The surface this binder covers on 7,8-dihydroneopterin aldolase from Piscirickettsiaceae combines a helical stretch bearing a tryptophan, strands carrying polar and charged side chains, and a loop containing histidine and prolines. The binder is an 80-residue miniprotein that meets this surface with two helices.

Target sequence: MDWIHIEGIRAQCVIGVHDWEKQSPQPIEIDLNLGCDLSAAGQSDDLTQTLDYKAITDDVLAWAQASRFELIETLAETLCQQLLDRYPLAQSVKMKLMKPHAVPYVGNVGLSIERHRGE

Starting binder: QTLATFRENVRQQRERLIYSRERFRRARRRLRRVRRSGGASAAEEAEAEAEVEQEALILQLFAENFLNYIRKNLPELLAQ

This is the structural model for those sequences.
Amino acid sequence: MDWIHIEGIRAQCVIGVHDWEKQSPQPIEIDLNLGCDLSAAGQSDDLTQTLDYKAITDDVLAWAQASRFELIETLAETLCQQLLDRYPLAQSVKMKLMKPHAVPYVGNVGLSIERHRGE
Amino acid sequence: QTLATFRENVRQQRERLIYSRERFRRARRRLRRVRRSGGASAAEEAEAEAEVEQEALILQLFAENFLNYIRKNLPELLAQ
Repeated sequence: MDWIHIEGIRAQCVIGVHDWEKQSPQPIEIDLNLGCDLSAAGQSDDLTQTLDYKAITDDVLAWAQASRFELIETLAETLCQQLLDRYPLAQSVKMKLMKPHAVPYVGNVGLSIERHRGE
Repeated sequence: QTLATFRENVRQQRERLIYSRERFRRARRRLRRVRRSGGASAAEEAEAEAEVEQEALILQLFAENFLNYIRKNLPELLAQ
């Protein structure tokens, strides 16, 4: 399985269980790894045989910024499913989603999930 | 919204704001160390500068969110 890395996506979204968290956005950070067979694109130099990382980034930003979930688990699950739905070439999505201000004086808090096409 | 709930939300936001300020100050101290280092590359300095800029934007975000929370919720509480 070959992987495309999109690291350091920074977004602001409504996320959290507390009243103030539901009323305003907070910073989140997302790293993506998209599993895709890259051998054909690598051999042919054909853009249509790979994933459009710019489009993927724009989608993730738009989807996250429009979301209003309480749990980062729900946000990450939703984003991964949307990526698999929109990008047929992606066979797997690994997502690391971080909420760096979730716990003061803790450097970062977050999760990593992996989802596969057909699951 | 009760007064107790409002006070707790203010406390939480104030704590995030203070923490965000500390992150910003830490980023600035790192940038000073990098600039005064004889071995720092242009890439290392650019990374430290970007960190300061990012932490400043986040601090501004938390400050704006806090003010907006007060503006939205305090009048409703006082009208009771």

All structures and effects on binding here are computed predictions, presumably reasonable guesses but not measurements.

## Round 1: positions 62 and 73

Is F62I with N73E deleterious to binding? Yes, severely so in the prediction. Binder Phe62 lies against target Trp20, Pro27 and His101, while Asn73 hydrogen-bonds to target Gln23. The variant cannot be placed reliably, so its contacts are unknown. Isoleucine may fail to span those rings, though either substitution could be responsible.

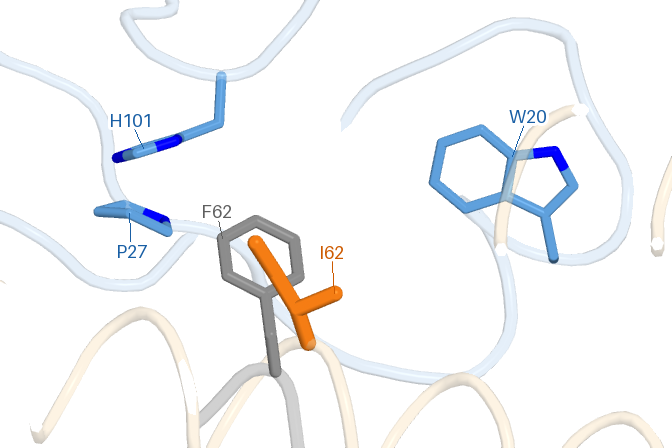
F62I beside target Trp20, Pro27 and His101, with the old side chain gray, the new one orange and target residues blue. The close-ups each come from a single predicted structure, whose polar contacts are dashed; the discussion ignores those that don't recur across predictions.

## Round 2: positions 15 and 16

Would E15R with R16A compromise the binder's hold? Yes, probably by a wide margin. Both original residues touch target Pro104, and Arg16 also meets target Trp20 and hydrogen-bonds to the backbone of His101 and Ala102. No dependable complex emerges, plausibly because alanine lacks arginine's reach and side-chain donors.

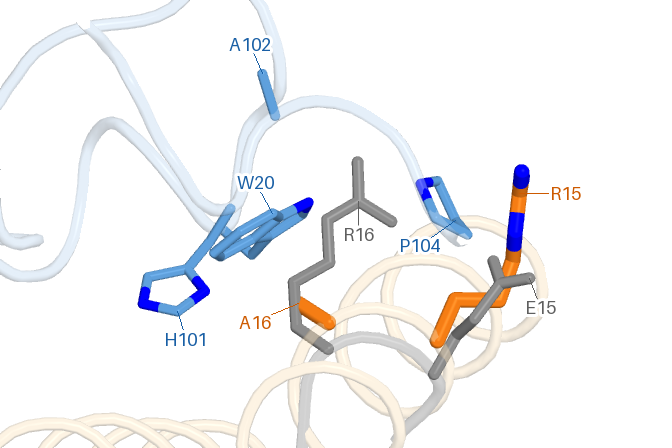
E15R and R16A near target Trp20, His101, Ala102 and Pro104.

## Round 3: positions 1 and 19

What happens when the binder carries Q1A and Y19Q? Predicted binding deteriorates sharply. Binder Gln1 hydrogen-bonds to target Asp19. Tyr19 rests against target His101, Pro104 and Tyr105 and bonds to the Val106 backbone. Alanine cannot keep the Gln1 side-chain bond, and glutamine may fit the loop poorly, but the new arrangement is uncertain.

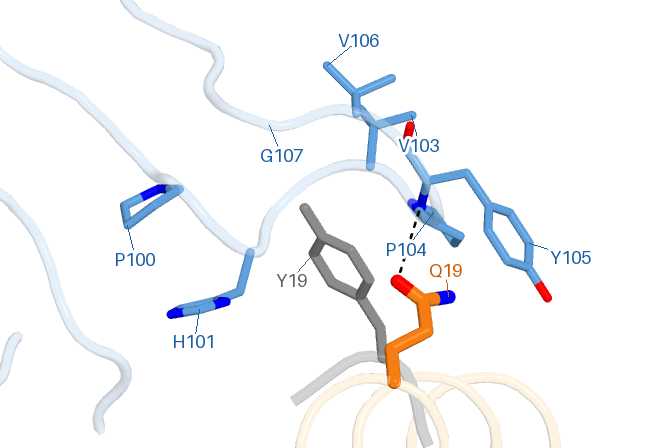
Y19Q beside target His101, Pro104, Tyr105 and Val106.

## Round 4: positions 16 and 58

Does R16Y with I58Q compromise binding relative to the best design so far? Yes, a large loss is predicted, with no trustworthy placement. Tyrosine probably cannot reproduce the bonds from binder Arg16 to the target backbone. Glutamine also puts a polar amide where Ile58 offers a nonpolar surface to target Pro27 and His101.

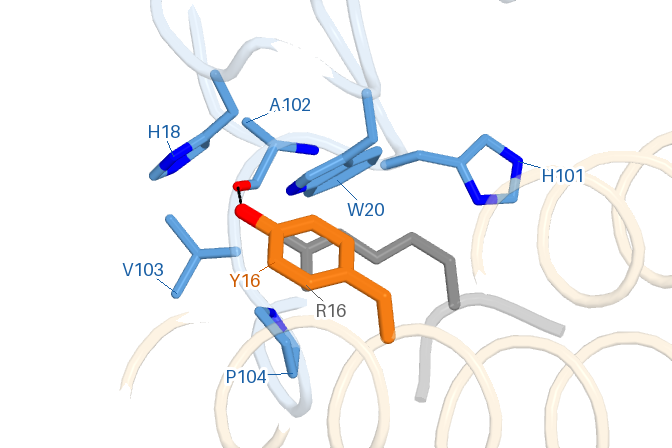
R16Y among target Trp20, His101, Ala102 and Pro104.

## Round 5: positions 12 and 20

Is Q12F with S20H harmful to binding? Yes, it is expected to be very harmful. Binder Gln12 touches target His18 and hydrogen-bonds to Trp20, a bond phenylalanine cannot make. Binder Ser20 only grazes target His101, so histidine might crowd that spot. Without a credible complex, both explanations remain guesses.

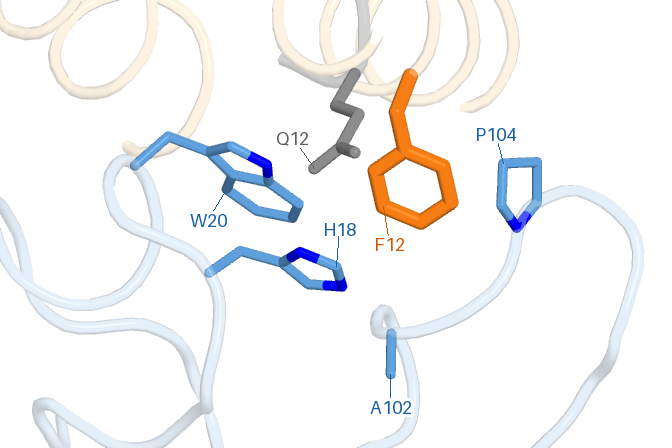
Q12F near target His18 and Trp20.

## Round 6: positions 23 and 65

Would R23M with N65W loosen the hold on the target? Yes, the modelled hold is far weaker, and the binder's position is unresolved. Binder Arg23 leans on target His101, while Asn65 touches target Ser24 and hydrogen-bonds to the Pro25 backbone. Tryptophan may be too bulky for this close polar contact, and methionine removes a charge.

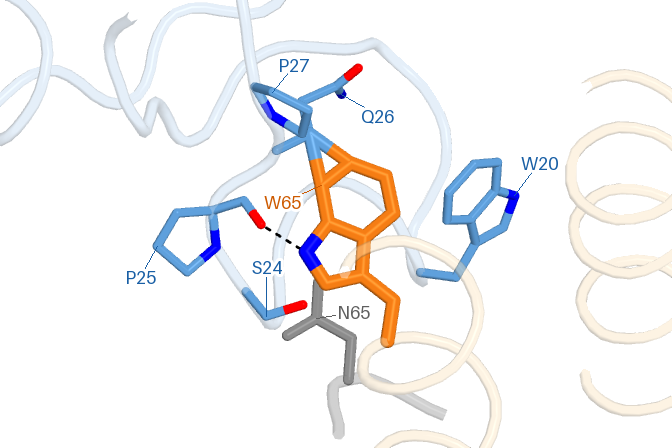
N65W beside target Ser24, Pro25 and Gln26.

## Round 7: positions 58 and 61

How does binding respond to I58V with L61A? It probably deteriorates greatly. On the second helix, Ile58 covers target Pro27 and His101, and Leu61 meets target Gln12. Both replacements stay nonpolar but are shorter, which suggests lost packing, although the variant's contacts cannot be read with confidence.

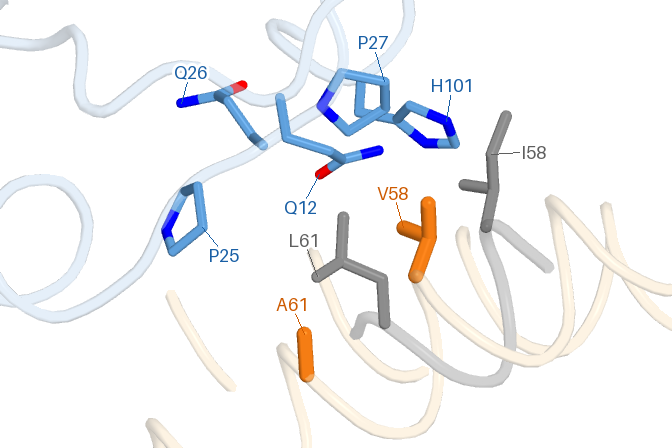
I58V and L61A facing target Gln12, Pro27 and His101.

## Round 8: positions 16 and 19

Does R16K with Y19N weaken binding against the best design so far? Yes, heavily in the prediction, which finds no convincing fit. Both original residues hydrogen-bond to the backbone of the target loop around Pro104. Lysine keeps the charge but lacks arginine's flat, branched group of donors. That may matter, though Y19N could equally explain the loss.

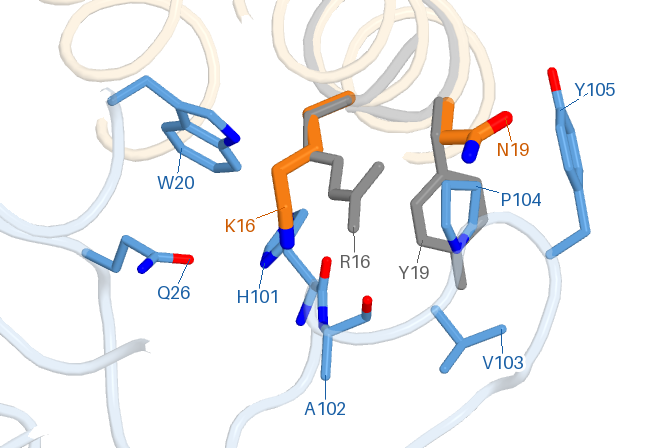
R16K and Y19N, laid onto the earlier design's pose, near target Trp20, His101 and Pro104.

## Round 9: positions 9 and 19

Is N9S with Y19E deleterious? Yes, computed binding is far worse. Binder Asn9 touches target Trp20 and bonds to its backbone, while Tyr19 lies along the target's Pro104 loop. The new contacts are undetermined. A charged glutamate may sit badly beside proline and backbone carbonyls, but this pair does not isolate it.

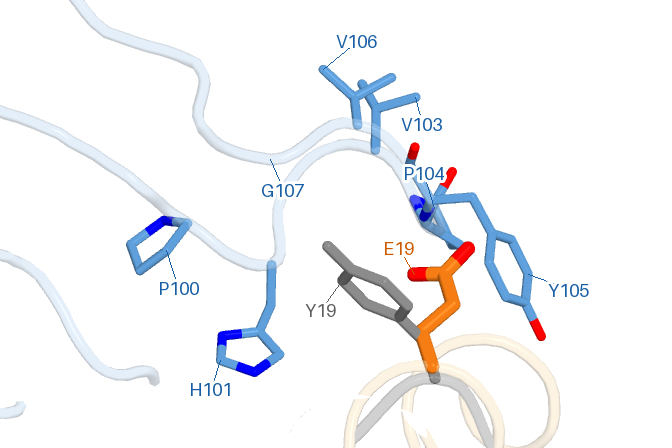
Y19E, laid onto the earlier design's pose, beside target His101, Pro104 and Tyr105.

## Round 10: positions 12 and 65

Would Q12L with N65F compromise the hold? Yes, most likely by a great deal, and no clear binding arrangement remains. The amides of binder Gln12 and Asn65 hydrogen-bond to target Trp20 and the Pro25 backbone, respectively. Neither new side chain can do so, and added nonpolar surface apparently does not compensate.

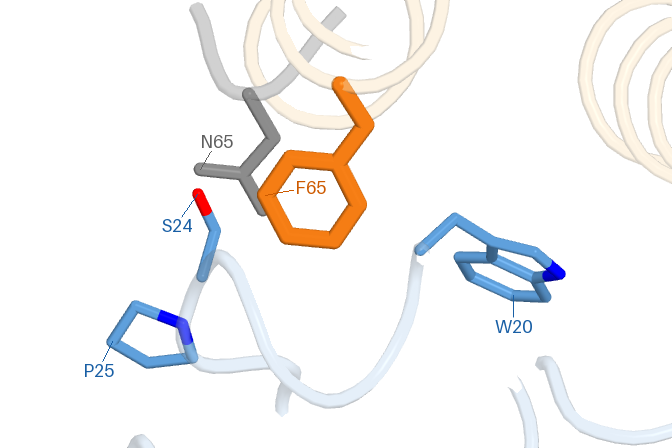
N65F near target Trp20, Ser24 and Pro25.

## Round 11: positions 16 and 65

What happens with R16Q and N65T? Predicted binding falls steeply, leaving the complex ill-defined. Binder Arg16 and Asn65 both bond to the target backbone. Their replacements are polar but shorter, so they may fall short of partners that have little freedom to move.

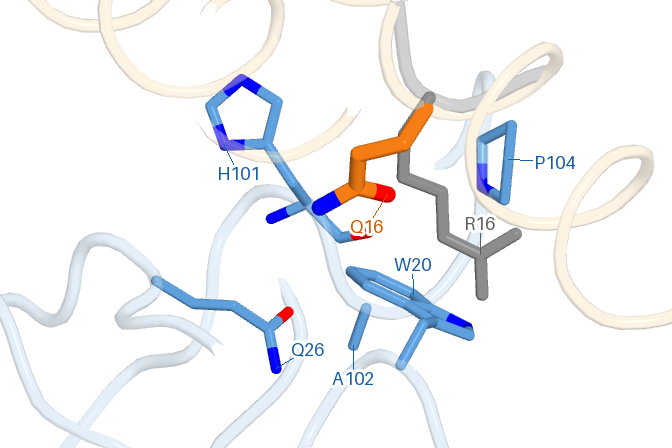
R16Q, laid onto the earlier design's pose, near target Trp20, His101 and Ala102.

## Round 12: positions 9 and 15

Does N9R with E15Y compromise binding? Yes, it is predicted to be far worse, so the starting sequence remains the best design so far. Binder Asn9 meets target Trp20, and Glu15 meets target Pro104. The larger replacements might crowd these spots, but there is no reliable structure to show it.

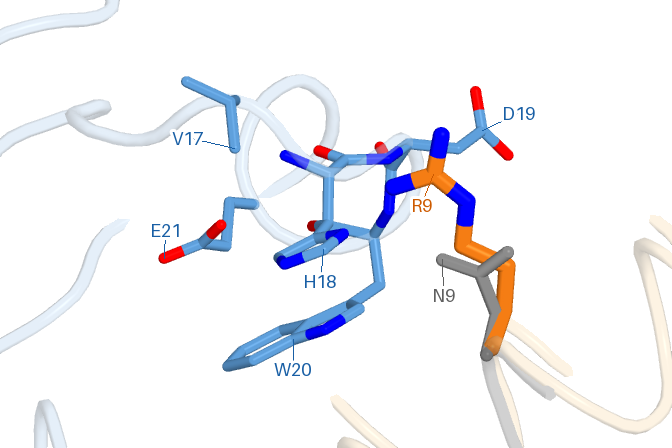
N9R, laid onto the earlier design's pose, beside target Asp19 and Trp20.

## Round 13: positions 54 and 57

Is Q54W with L57E deleterious to binding? No, it is predicted to be advantageous, and both substitutions carry forward. Binder Gln54 touches target Arg10, whereas Trp54 reaches both Arg10 and Pro27, surfaces that suit a broad aromatic ring. Binder Leu57 has no lasting target contact, but Glu57 hydrogen-bonds to target Gln12.

Nearby, binder Glu51 gains a salt bridge to target Arg10. Binder Ile58 trades target His101 for Gln12, while binder Arg16 picks up packing against His101. Either substitution could drive the gain.

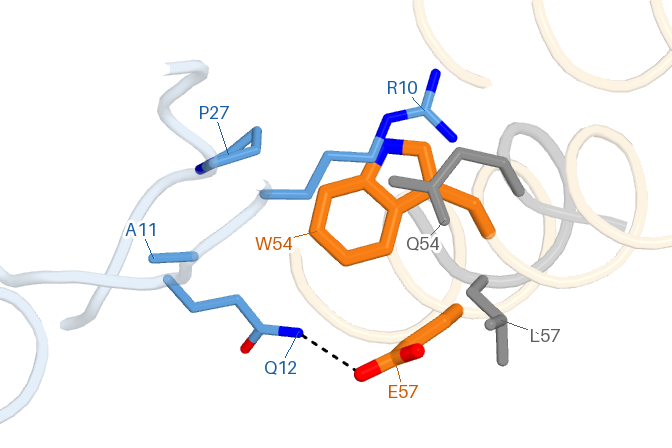
Q54W and L57E facing target Arg10, Gln12 and Pro27.

## Round 14: positions 19 and 51

Would Y19S with E51D compromise the hold? Unlikely; the modelled hold tightens, and both are kept. Binder Ser19 gives up tyrosine's contact with target His101, still touches Pro104 and Tyr105, and bonds to the backbone of Tyr105 instead of Val106. Asp51 retains the salt bridge to target Arg10.

Among other shifts, binder Arg23 leaves target His101 and bonds to the Gly107 backbone. A small hydroxyl side chain may give it room to approach. Serine arrives with a different partner and background from the earlier Tyr19 replacements, so the comparison is indirect.

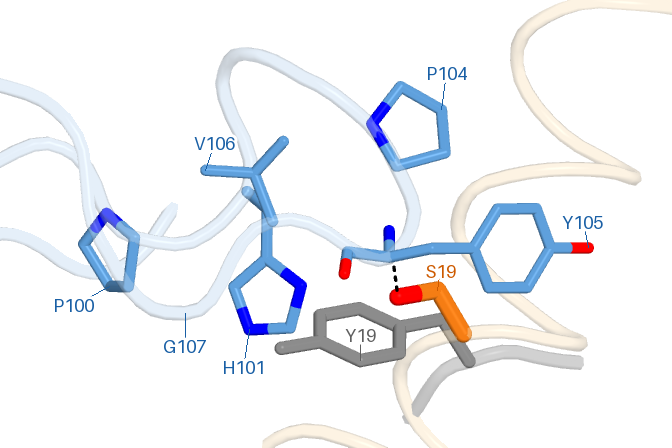
Y19S beside target Pro104, Tyr105, Val106 and Gly107.

## Round 15: positions 50 and 54

What happens when the binder carries A50W and W54Q? Binding probably deteriorates, and neither is kept. Binder position 50 only skims target Arg10 with either side chain. Gln54 hydrogen-bonds to Arg10 but loses tryptophan's packing against it and target Pro27. The binder's Asp51 salt bridge and Glu57 hydrogen bond also disappear. This suggests that Trp54 steadies the patch, although A50W may contribute to the loss.

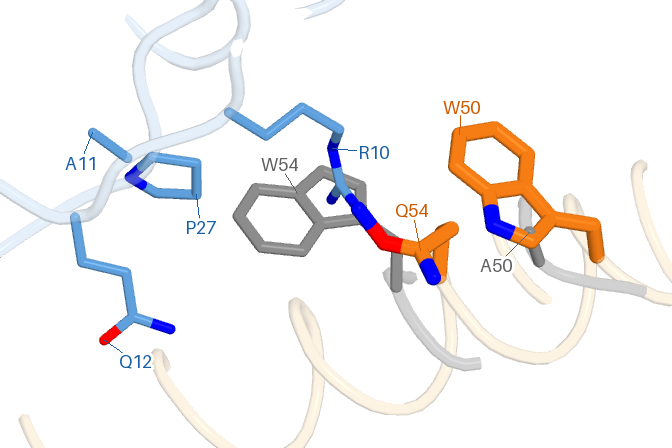
A50W and W54Q near target Arg10, Gln12 and Pro27.

## Round 16: positions 9 and 13

Does N9S with Q13M compromise binding relative to the best design so far? No, it is a predicted improvement, and both carry forward. Binder Ser9 still touches target Trp20 but loses asparagine's bonds to the Asp19 and Trp20 backbone. Met13 lies against Trp20 as Gln13 does, and its flexible, nonpolar chain may suit the ring better. Binder Ser19 shifts its backbone bond from target Tyr105 to Pro104, and Ile58 regains target Gln12. These contacts alone do not clearly explain the gain.

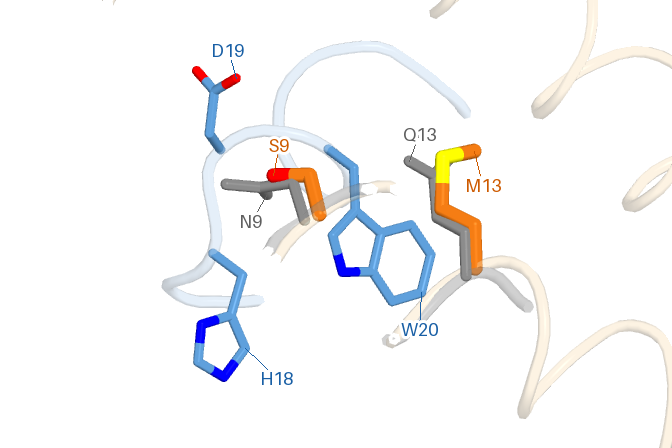
N9S and Q13M beside target His18, Asp19 and Trp20.

## What the target wants

The round 16 design is the best overall, with predicted binding far better than at the start and a confidently modelled interface. It carries N9S, Q13M, Y19S, E51D, Q54W and L57E.

Final binder: QTLATFRESVRQMRERLISSRERFRRARRRLRRVRRSGGASAAEEAEAEADVEWEAEILQLFAENFLNYIRKNLPELLAQ

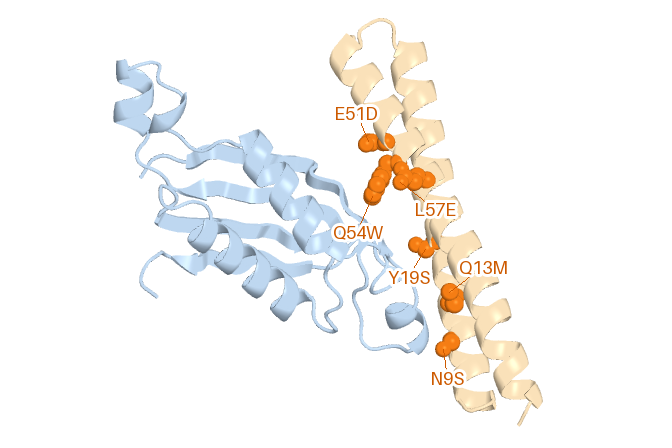
The final complex, with the target pale blue, the binder pale orange and side chains that differ from the start as orange spheres.

The predictions favor surrounding target Trp20 with nonpolar and aromatic side chains, here binder Met13, Phe62 and Tyr69, alongside a small Ser9 and a hydrogen-bonding Gln12. Along the target loop from His101 to Gly107, they favor backbone bonding by long arginines at binder positions 16 and 23 and a small serine at 19. Binder Arg23 also pairs with target Glu29, and the compact amide of binder Asn65 suits target Ser24 and Pro25.

Over target Arg10, Gln12 and Pro27, the favored binder has a broad aromatic ring at 54, acidic side chains at 51 and 57, and full-sized aliphatic ones at 58 and 61.

The predictions argue against replacing binder Arg16 or Phe62, putting large nonpolar groups at 12 or 65, trimming 58 and 61, or placing an amide or acid at 19. Because every round changes two residues, each preference for a single position remains an inference.